Side-chain preferences of a nanobody modelled against a DUF3221 domain-containing protein

The target is a DUF3221 domain-containing protein from Eubacteriales, and the sequence used here may represent a single domain of it. The site is a stretch of β-strand surface bordered by loops and a helical segment.

Target sequence: MKCCSYKKGIIVEINKDISDEFIFITIAEDVNNIYTFVRLVYSNATIILDCEYNEISVEQLDLGDTVFVYHSNIMTMSIPPQTQAYIIEVK

The binder is a nanobody (VHH) with this starting sequence: EVQLVESGGGLVQPGRSLTLSCAASGSISNIFLSGWYRQAPGKQRELVAAIVLTSELYADSVKGRFTISRDNAKNSIYLQMNSLRPEDTALYYCARYTESGDGKEYWGQGTQVTVSS

Predicted complex (target, then binder):
Amino acid sequence: MKCCSYKKGIIVEINKDISDEFIFITIAEDVNNIYTFVRLVYSNATIILDCEYNEISVEQLDLGDTVFVYHSNIMTMSIPPQTQAYIIEVK
Amino acid sequence: EVQLVESGGGLVQPGRSLTLSCAASGSISNIFLSGWYRQAPGKQRELVAAIVLTSELYADSVKGRFTISRDNAKNSIYLQMNSLRPEDTALYYCARYTESGDGKEYWGQGTQVTVSS
């Protein structure tokens, strides 16, 4: 049993306005299929890595970036599902 | 039930412009995505342009040529299509998806765009 899950996707939305603590990042594995969209919760515990595995800030993420994300096994039942992001690797 | 109705399609020559419109018959609450999709014969339906919450998203093939816009007073979205190419030929669908526990999807019947010399 894994302690976390993996997902690859393209960043389609970054929302900083909902919370002072969290940033909500929506990714899509297939932008043509809404059911592949996932909303990630970014927190101060989330690590973001560039393609050389150097840590970067969340302000360096852009729409259209391809990312590989390690996230919680717990996801909400909403559309899009929401989950906690542990590590975001920008590719 | 709210219905989406597309209009503005037609036959045009390459290099010309068209504006597609999509009117909703009523208000839709908690919209996550409002957008345009297209499907050419023998191909899978693909996203053309969308408003995702606060962001605009475009397919790479249309960036710089197509523009999505929204008029909330008319419950409408639009697609301005400039510099049309034969590969833009497709049936264009308007869609709205809601954000909720029971998320709903709304689709129009489609409007045909044909770009041919």
């Amino acid at each position: 049993m894994k302690c976390c899950s993996y997902k690859k996707g393209i960043i389609v939305e970054i929302n900083k306005d909902i919370s002072d603590e969290f940033i909500f990042i929506t990714i899509a594995e297939d932008v043509n299929n809404i059911y592949t969209f996932v909303r990630l919760v970014y927190s101060n515990a989330t690590i973001i890595l560039d393609c050389e595995y150097n840590e970067i800030s969340v302000e360096q993420l852009d729409l259209g970036d391809t990312v590989f994300v390690y996230h919680s096994n717990i996801m909400t039942m909403s559309i899009p599902p929401q989950t906690q992001a542990y590590i975001i690797e920008v590719k | 039930e709210v219905q989406l109705v597309e209009s503005g399609g037609g036959l045009v020559q390459p290099g010309r412009s068209l504006t597609l419109s999509c009117a909703a018959s009523g208000s839709i609450s908690n919209i996550f995505l409002s957008g345009w999709y297209r499907q050419a014969p023998g191909k899978q339906r693909e996203l053309v342009a969308a408003i995702v919450l606060t962001s605009e998203l475009y397919a790479d093939s249309v960036k710089g040529r197509f523009t999505i816009s929204r008029d909330n007073a008319k419950n409408s979205i639009y697609l301005q299509m400039n510099s049309l190419r034969p590969e833009d030929t497709a049936l264009y669908y308007c869609a709205r998806y809601t954000e909720s526990g029971d998320g709903k999807e709304y689709w129009g019947q489609g409007t045909q765009v044909t770009v041919s010399s």

Residues are numbered sequentially along each chain, not by an antibody convention. The target's strands contribute I11, V12, E13, I14, N15, T26, F37 and R39 to the site, its helical segment I34 and Y35, and its loops V31, N32, L63, S78, I79 and P80. All structures, and all judgments of whether a mutation helps, harms or maintains binding, come from computation rather than experiment.

In the starting model, F32 of the binder's CDR1 rests against target T26, I34, F37 and P80, and its neighbour L33 also meets I34 and F37. In CDR2, V52, L53 and S55 gather around target E13, while L57 lies against target V12 and V31. Framework residue L47 touches target V31 and hydrogen bonds through its backbone to target N32. In CDR3, Y97 contacts target I34, E99 forms a salt bridge with target R39, and E105 hydrogen bonds to target Y35. All mutations are in the binder. Each mutant is made from and compared with the baseline, the best design up to that point, which is initially the starting sequence.

The mutant L33→A/Y97→I/S100→M is a much poorer predicted binder. In the baseline, L33 and Y97 both lie against target I34, and S100 only grazes target S78 and I79. Alanine removes most of one nonpolar side chain and isoleucine replaces an aromatic ring, so I34 may be left poorly covered. The mutant cannot be placed reliably on the target, however, and the three effects cannot be separated.

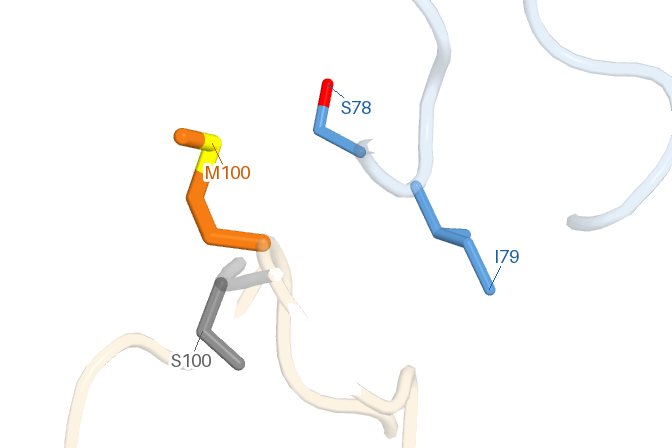
The binder's S100→M mutation beside target S78 and I79, with the old side chain in gray, the new one in orange and target residues in blue. These views use one predicted model apiece and draw its polar contacts as dashes; only those that persist from model to model count as bonds in the text.

With F32→L/L53→G, predicted binding is greatly reduced, and no dependable model of the complex results. The pair removes the ring that spans target T26, I34, F37 and P80, along with the whole side chain that position 53 sets against target E13. Either loss could matter, as could the flexibility that glycine brings to CDR2.

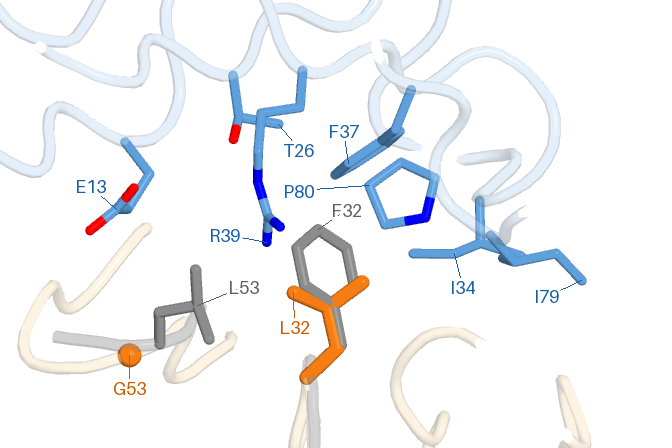
F32→L/L53→G superimposed on the baseline pose, with target E13, T26, I34, F37, R39, I79 and P80.

Y97→L/S100→T scores below the baseline. Leucine keeps position 97 hydrophobic but lacks the flat face that tyrosine offers target I34, and threonine adds a β-branch at the fringe of target S78 and I79. The mutant's binding mode is uncertain, so a poorer fit of CDR3 is only a possible explanation.

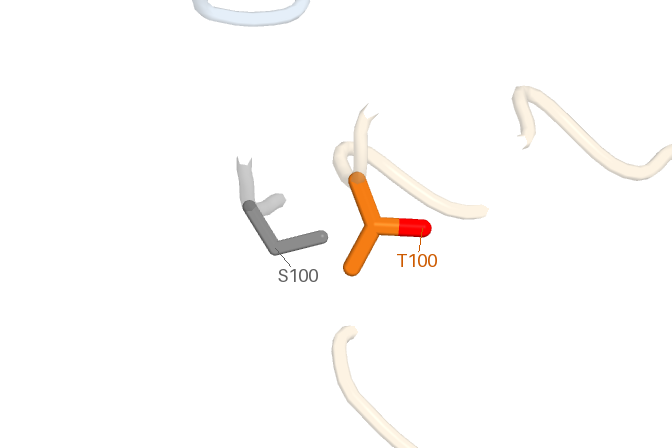
S100→T in the binder, with no target residue near enough to be drawn.

G103→P reduces predicted binding. The glycine makes only glancing contact with target I79, and the proline's contacts cannot be assigned with confidence. Exchanging the most flexible residue for the most constrained may disturb the shape of CDR3 in this particular sequence.

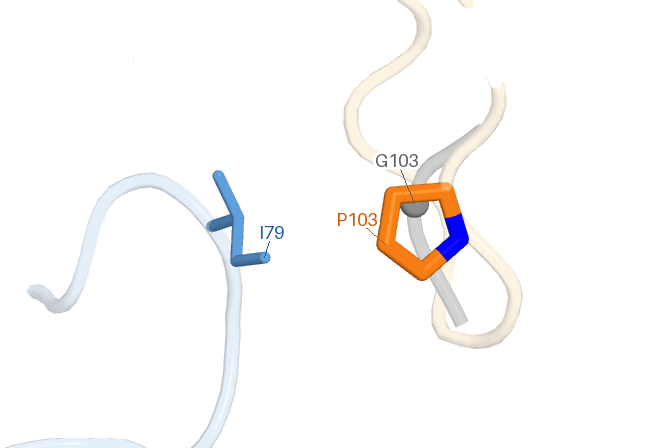
G103→P in the binder, next to target I79.

The combination V52→I/T54→R/E99→D is a poorer predicted binder, with no well-defined position on the target. Aspartate keeps the charge of E99 but is one methylene shorter and may reach target R39 less easily. Isoleucine adds bulk where V52 already meets target E13. Arginine at the peripheral position 54 could in principle pair with E13, but any such benefit fails to offset the rest.

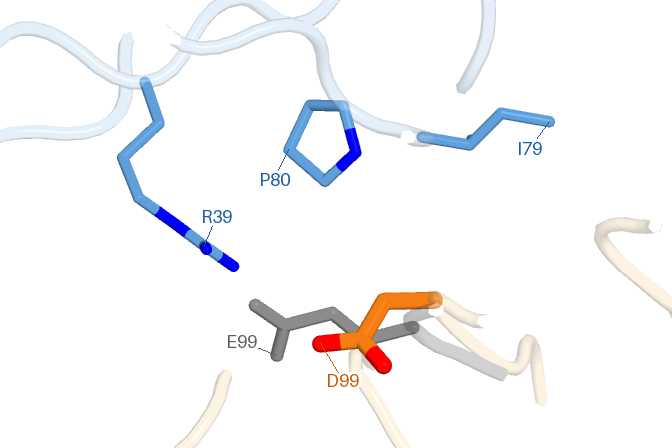
E99→D in the binder, with target R39, I79 and P80.

Predicted binding is also reduced by V52→I/L57→V/G103→R. Valine shortens the side chain that reaches target V12 and V31, while arginine puts a long, charged group near the nonpolar target I79. V52→I is shared with the preceding mutant, but it is isolated in neither, and neither yields trustworthy contacts.

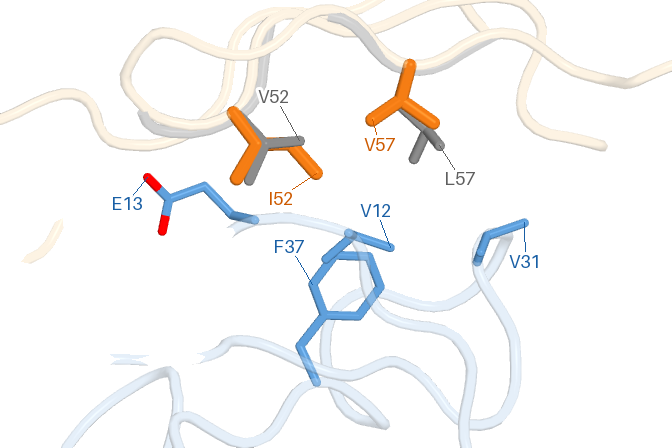
V52→I and L57→V overlaid on the baseline pose, with target V12, E13, V31 and F37.

L53→I/Y97→L scores below the baseline. Isoleucine moves the branch point toward the backbone beside target E13, and leucine again replaces the ring against target I34. The new contacts are unresolved. The result is compatible with a preference for an aromatic residue at 97, although the change at 53 may contribute.

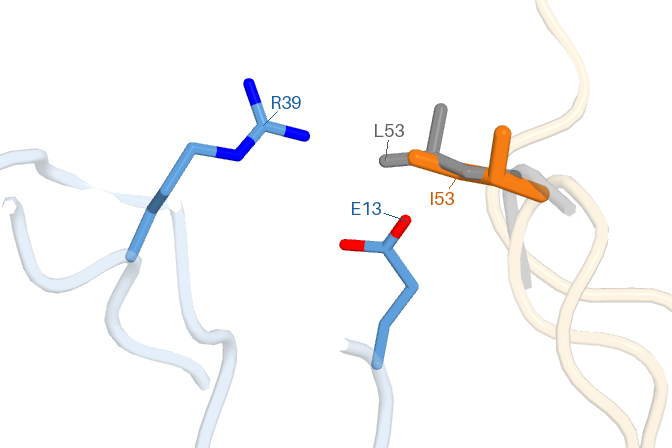
L53→I in the binder, near target E13 and R39.

On its own, F32→L gives a much poorer predicted binder that has no reliable bound arrangement. Here the loss belongs to one position. Both residues are hydrophobic, so it is probably the breadth and reach of the phenyl ring that suit the patch formed by target T26, I34, F37 and P80. This mutation could be enough to account for the earlier result with F32→L/L53→G.

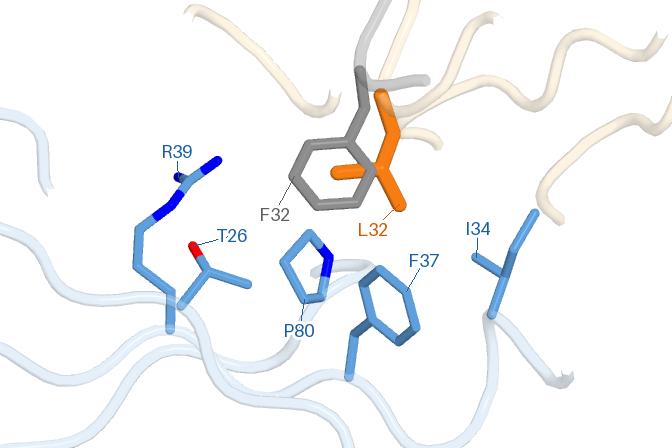
F32→L in the binder, among target T26, I34, F37, R39 and P80.

I31→G scores far below the baseline. I31 has no persistent contact with the target and the mutant complex is poorly defined, so contacts do not explain the result. One possibility is that isoleucine supports the CDR1 conformation that presents F32 and L33.

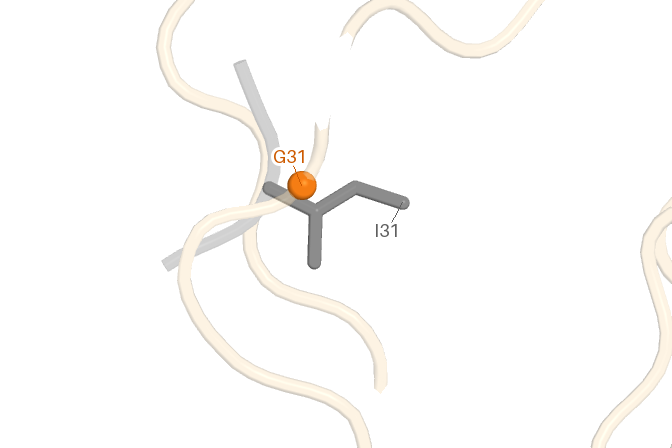
I31→G superimposed on the baseline pose, with no target residue within drawing distance.

For V52→A/Y97→G/E99→R, predicted binding is sharply reduced. The first two mutations strip away side-chain surface that meets target E13 and I34. The third replaces the salt-bridge partner of target R39 with a like charge, which is expected to repel it. Each is a plausible cause, and with no credible model of the mutant complex they remain conjectures.

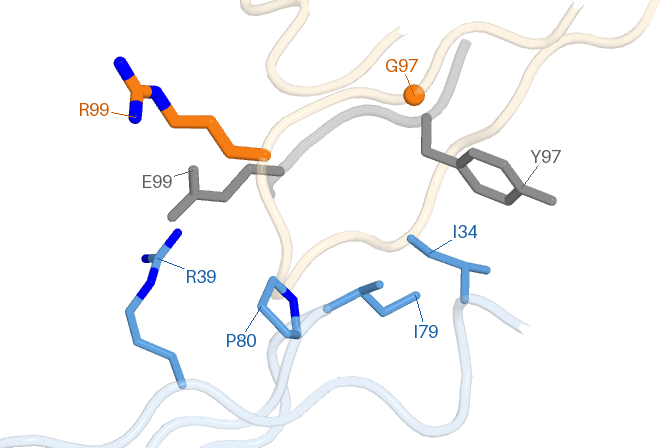
E99→R and Y97→G overlaid on the baseline pose, with target I34, R39, I79 and P80.

The mutant L33→I/T54→R/T98→Y is a far poorer predicted binder. Isoleucine reshapes the side chain lying against target I34 and F37. The two threonines only brush the target, T54 at E13 and T98 at I79, and their much larger replacements may be hard to accommodate. The mutant's placement is too uncertain to distinguish these effects.

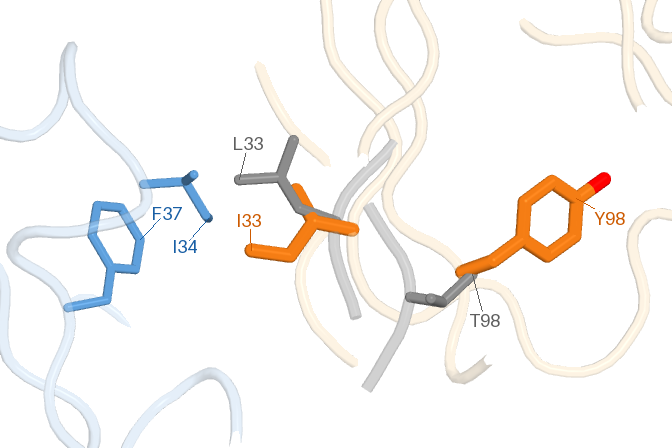
L33→I and T98→Y superimposed on the baseline pose, with target I34 and F37.

S100→F reduces predicted binding. Serine sits at the edge of target S78 and I79, and the phenylalanine mutant gives no convincing complex. The earlier mutants carrying methionine or threonine here also scored lower, which suggests that bulk at 100 is unhelpful despite the nearby hydrophobic surface.

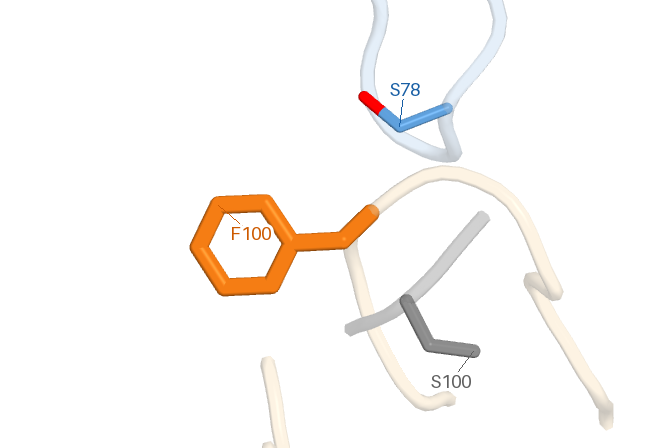
S100→F in the binder, beside target S78.

L53→V improves predicted binding, and this mutant becomes the baseline. Valine contacts target E13 just as leucine does, so the contacts alone do not explain the gain. A shorter side chain may fit more comfortably among the CDR2 residues surrounding E13. Glycine and isoleucine appeared here only alongside other mutations, so they cannot be ranked directly against valine.

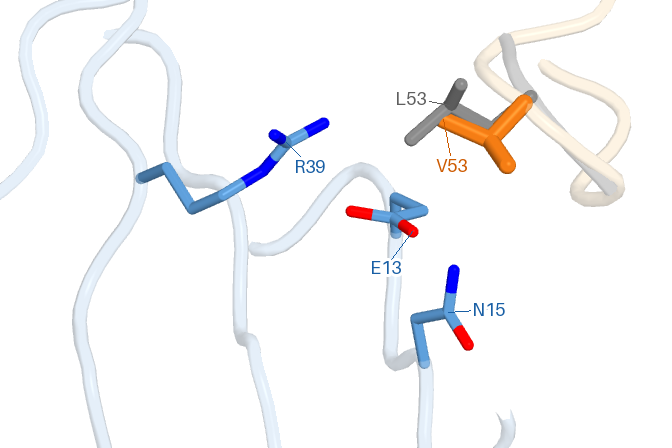
L53→V in the binder, with target E13, N15 and R39.

F32→L/Y97→F scores above the baseline, and both mutations are carried forward. L32 keeps target I34, F37 and P80 but loses T26. F97 meets target N32 and F37 in addition to I34, perhaps because a ring without the hydroxyl settles differently against this surface. Elsewhere, binder Y37 gains contact with target V31 and N32, including a hydrogen bond to the V31 backbone, while binder L33 loses target I34 and binder L47 loses its packing and hydrogen bond with target N32. Although F32→L was harmful in the starting sequence, Y97→F is not tested alone, so the gain is assigned to the pair.

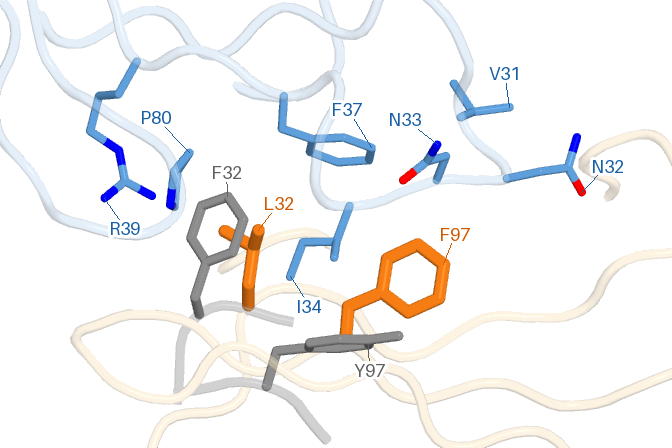
F32→L/Y97→F in the binder, with target V31, N32, N33, I34, F37, R39 and P80.

The mutant L32→F/S100→G/G103→P is a better predicted binder and replaces the baseline. The restored ring at 32 reaches target R39 as well as I34, F37 and P80. In the preceding baseline, S100 already has a backbone-to-backbone hydrogen bond with target I79, and glycine preserves it, since the bond needs no side chain. Position 103 exchanges a backbone hydrogen bond to target Y35 for contact between proline and target I79. Binder E105 now lies against and hydrogen bonds to Y35, binder L47 regains its bond to target N32, and binder Y37 gives up its new contacts. G103→P was unfavorable alone in the starting sequence, so it may either suit the altered loop or be a cost that its companions outweigh.

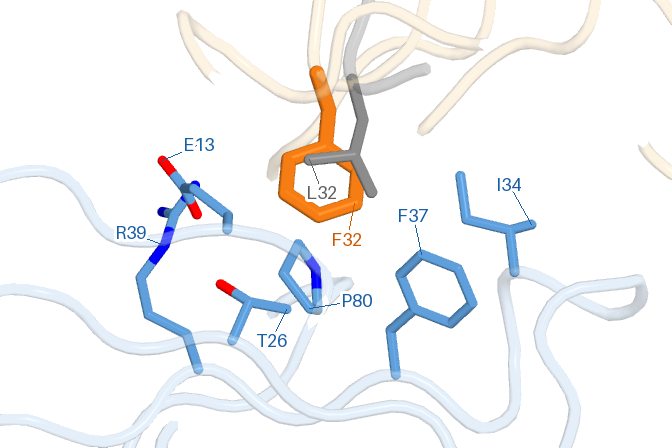
L32→F in the binder, with target E13, T26, I34, F37, R39 and P80.

With S55→L, predicted binding is greatly reduced. In the baseline, S55 fits against target E13 and L63 and hydrogen bonds to the backbone of target I14. Leucine's side chain cannot make that bond and is probably too large for the space, although the mutant offers no dependable structure to confirm this.

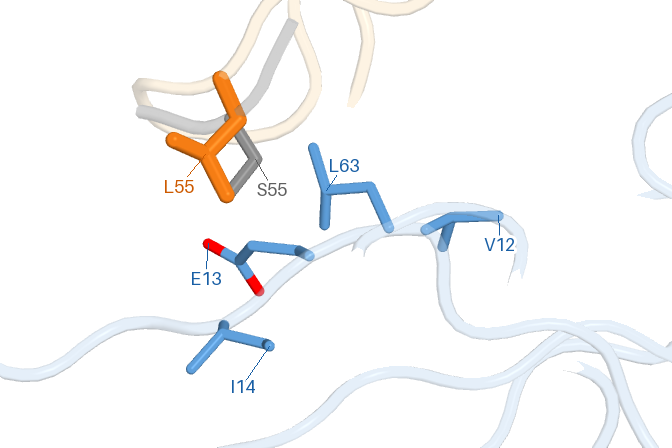
S55→L in the binder, with target V12, E13, I14 and L63.

F32→L, applied to the current baseline, scores below it, so phenylalanine stays. Leucine retains contact with target P80 but loses I34, F37 and R39. The single mutation is thus unfavorable in two backgrounds, supporting the inference that an aromatic ring covers this patch better.

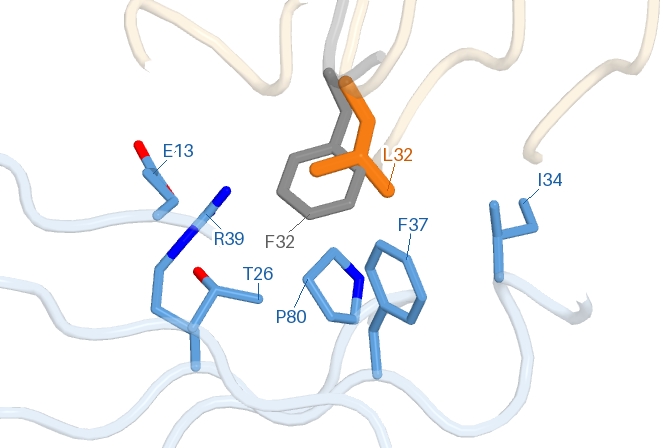
F32→L in the binder, surrounded by target E13, T26, I34, F37, R39 and P80.

The best design overall carries L53→V/Y97→F/S100→G/G103→P. It is a much better predicted binder than the starting design, and its interface is modelled with confidence.

Final sequence: EVQLVESGGGLVQPGRSLTLSCAASGSISNIFLSGWYRQAPGKQRELVAAIVVTSELYADSVKGRFTISRDNAKNSIYLQMNSLRPEDTALYYCARFTEGGDPKEYWGQGTQVTVSS

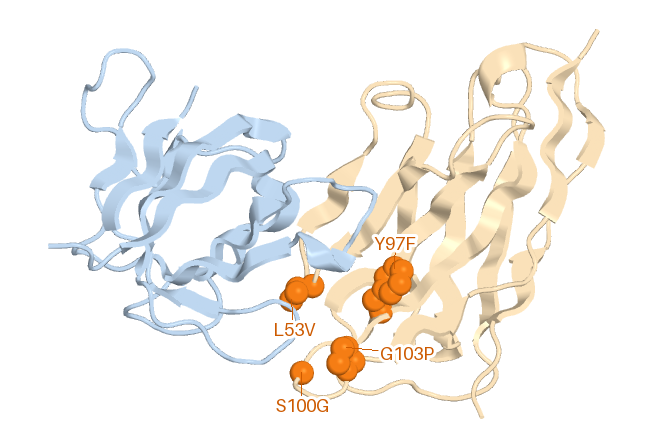
The whole final complex, with the target in pale blue, the binder in pale orange and the side chains that differ from the start as orange spheres.

Against this target, the predictions favor a binder that covers target I34 and F37 with hydrophobic side chains: phenylalanine at 32, which has the most direct support, leucine at 33 and an aromatic ring at 97. Around target E13 they favor compact residues, with valine at 53 and a serine at 55 that can hydrogen bond to the target backbone, flanked by the retained V52 and L57. In CDR3, the best model pairs E99 with target R39 and E105 with target Y35, and meets target I79 through the backbone of G100 and the ring of P103, though the benefit of these residues is not established individually.

The predictions argue against leucine at 32 or 55, a bulky residue at 100, and glycine at 31, even though that position makes no steady contact. On the weaker evidence of combined mutations, they also disfavor losing the ring at 97, trimming or reshaping L33, and shortening E99 or reversing its charge.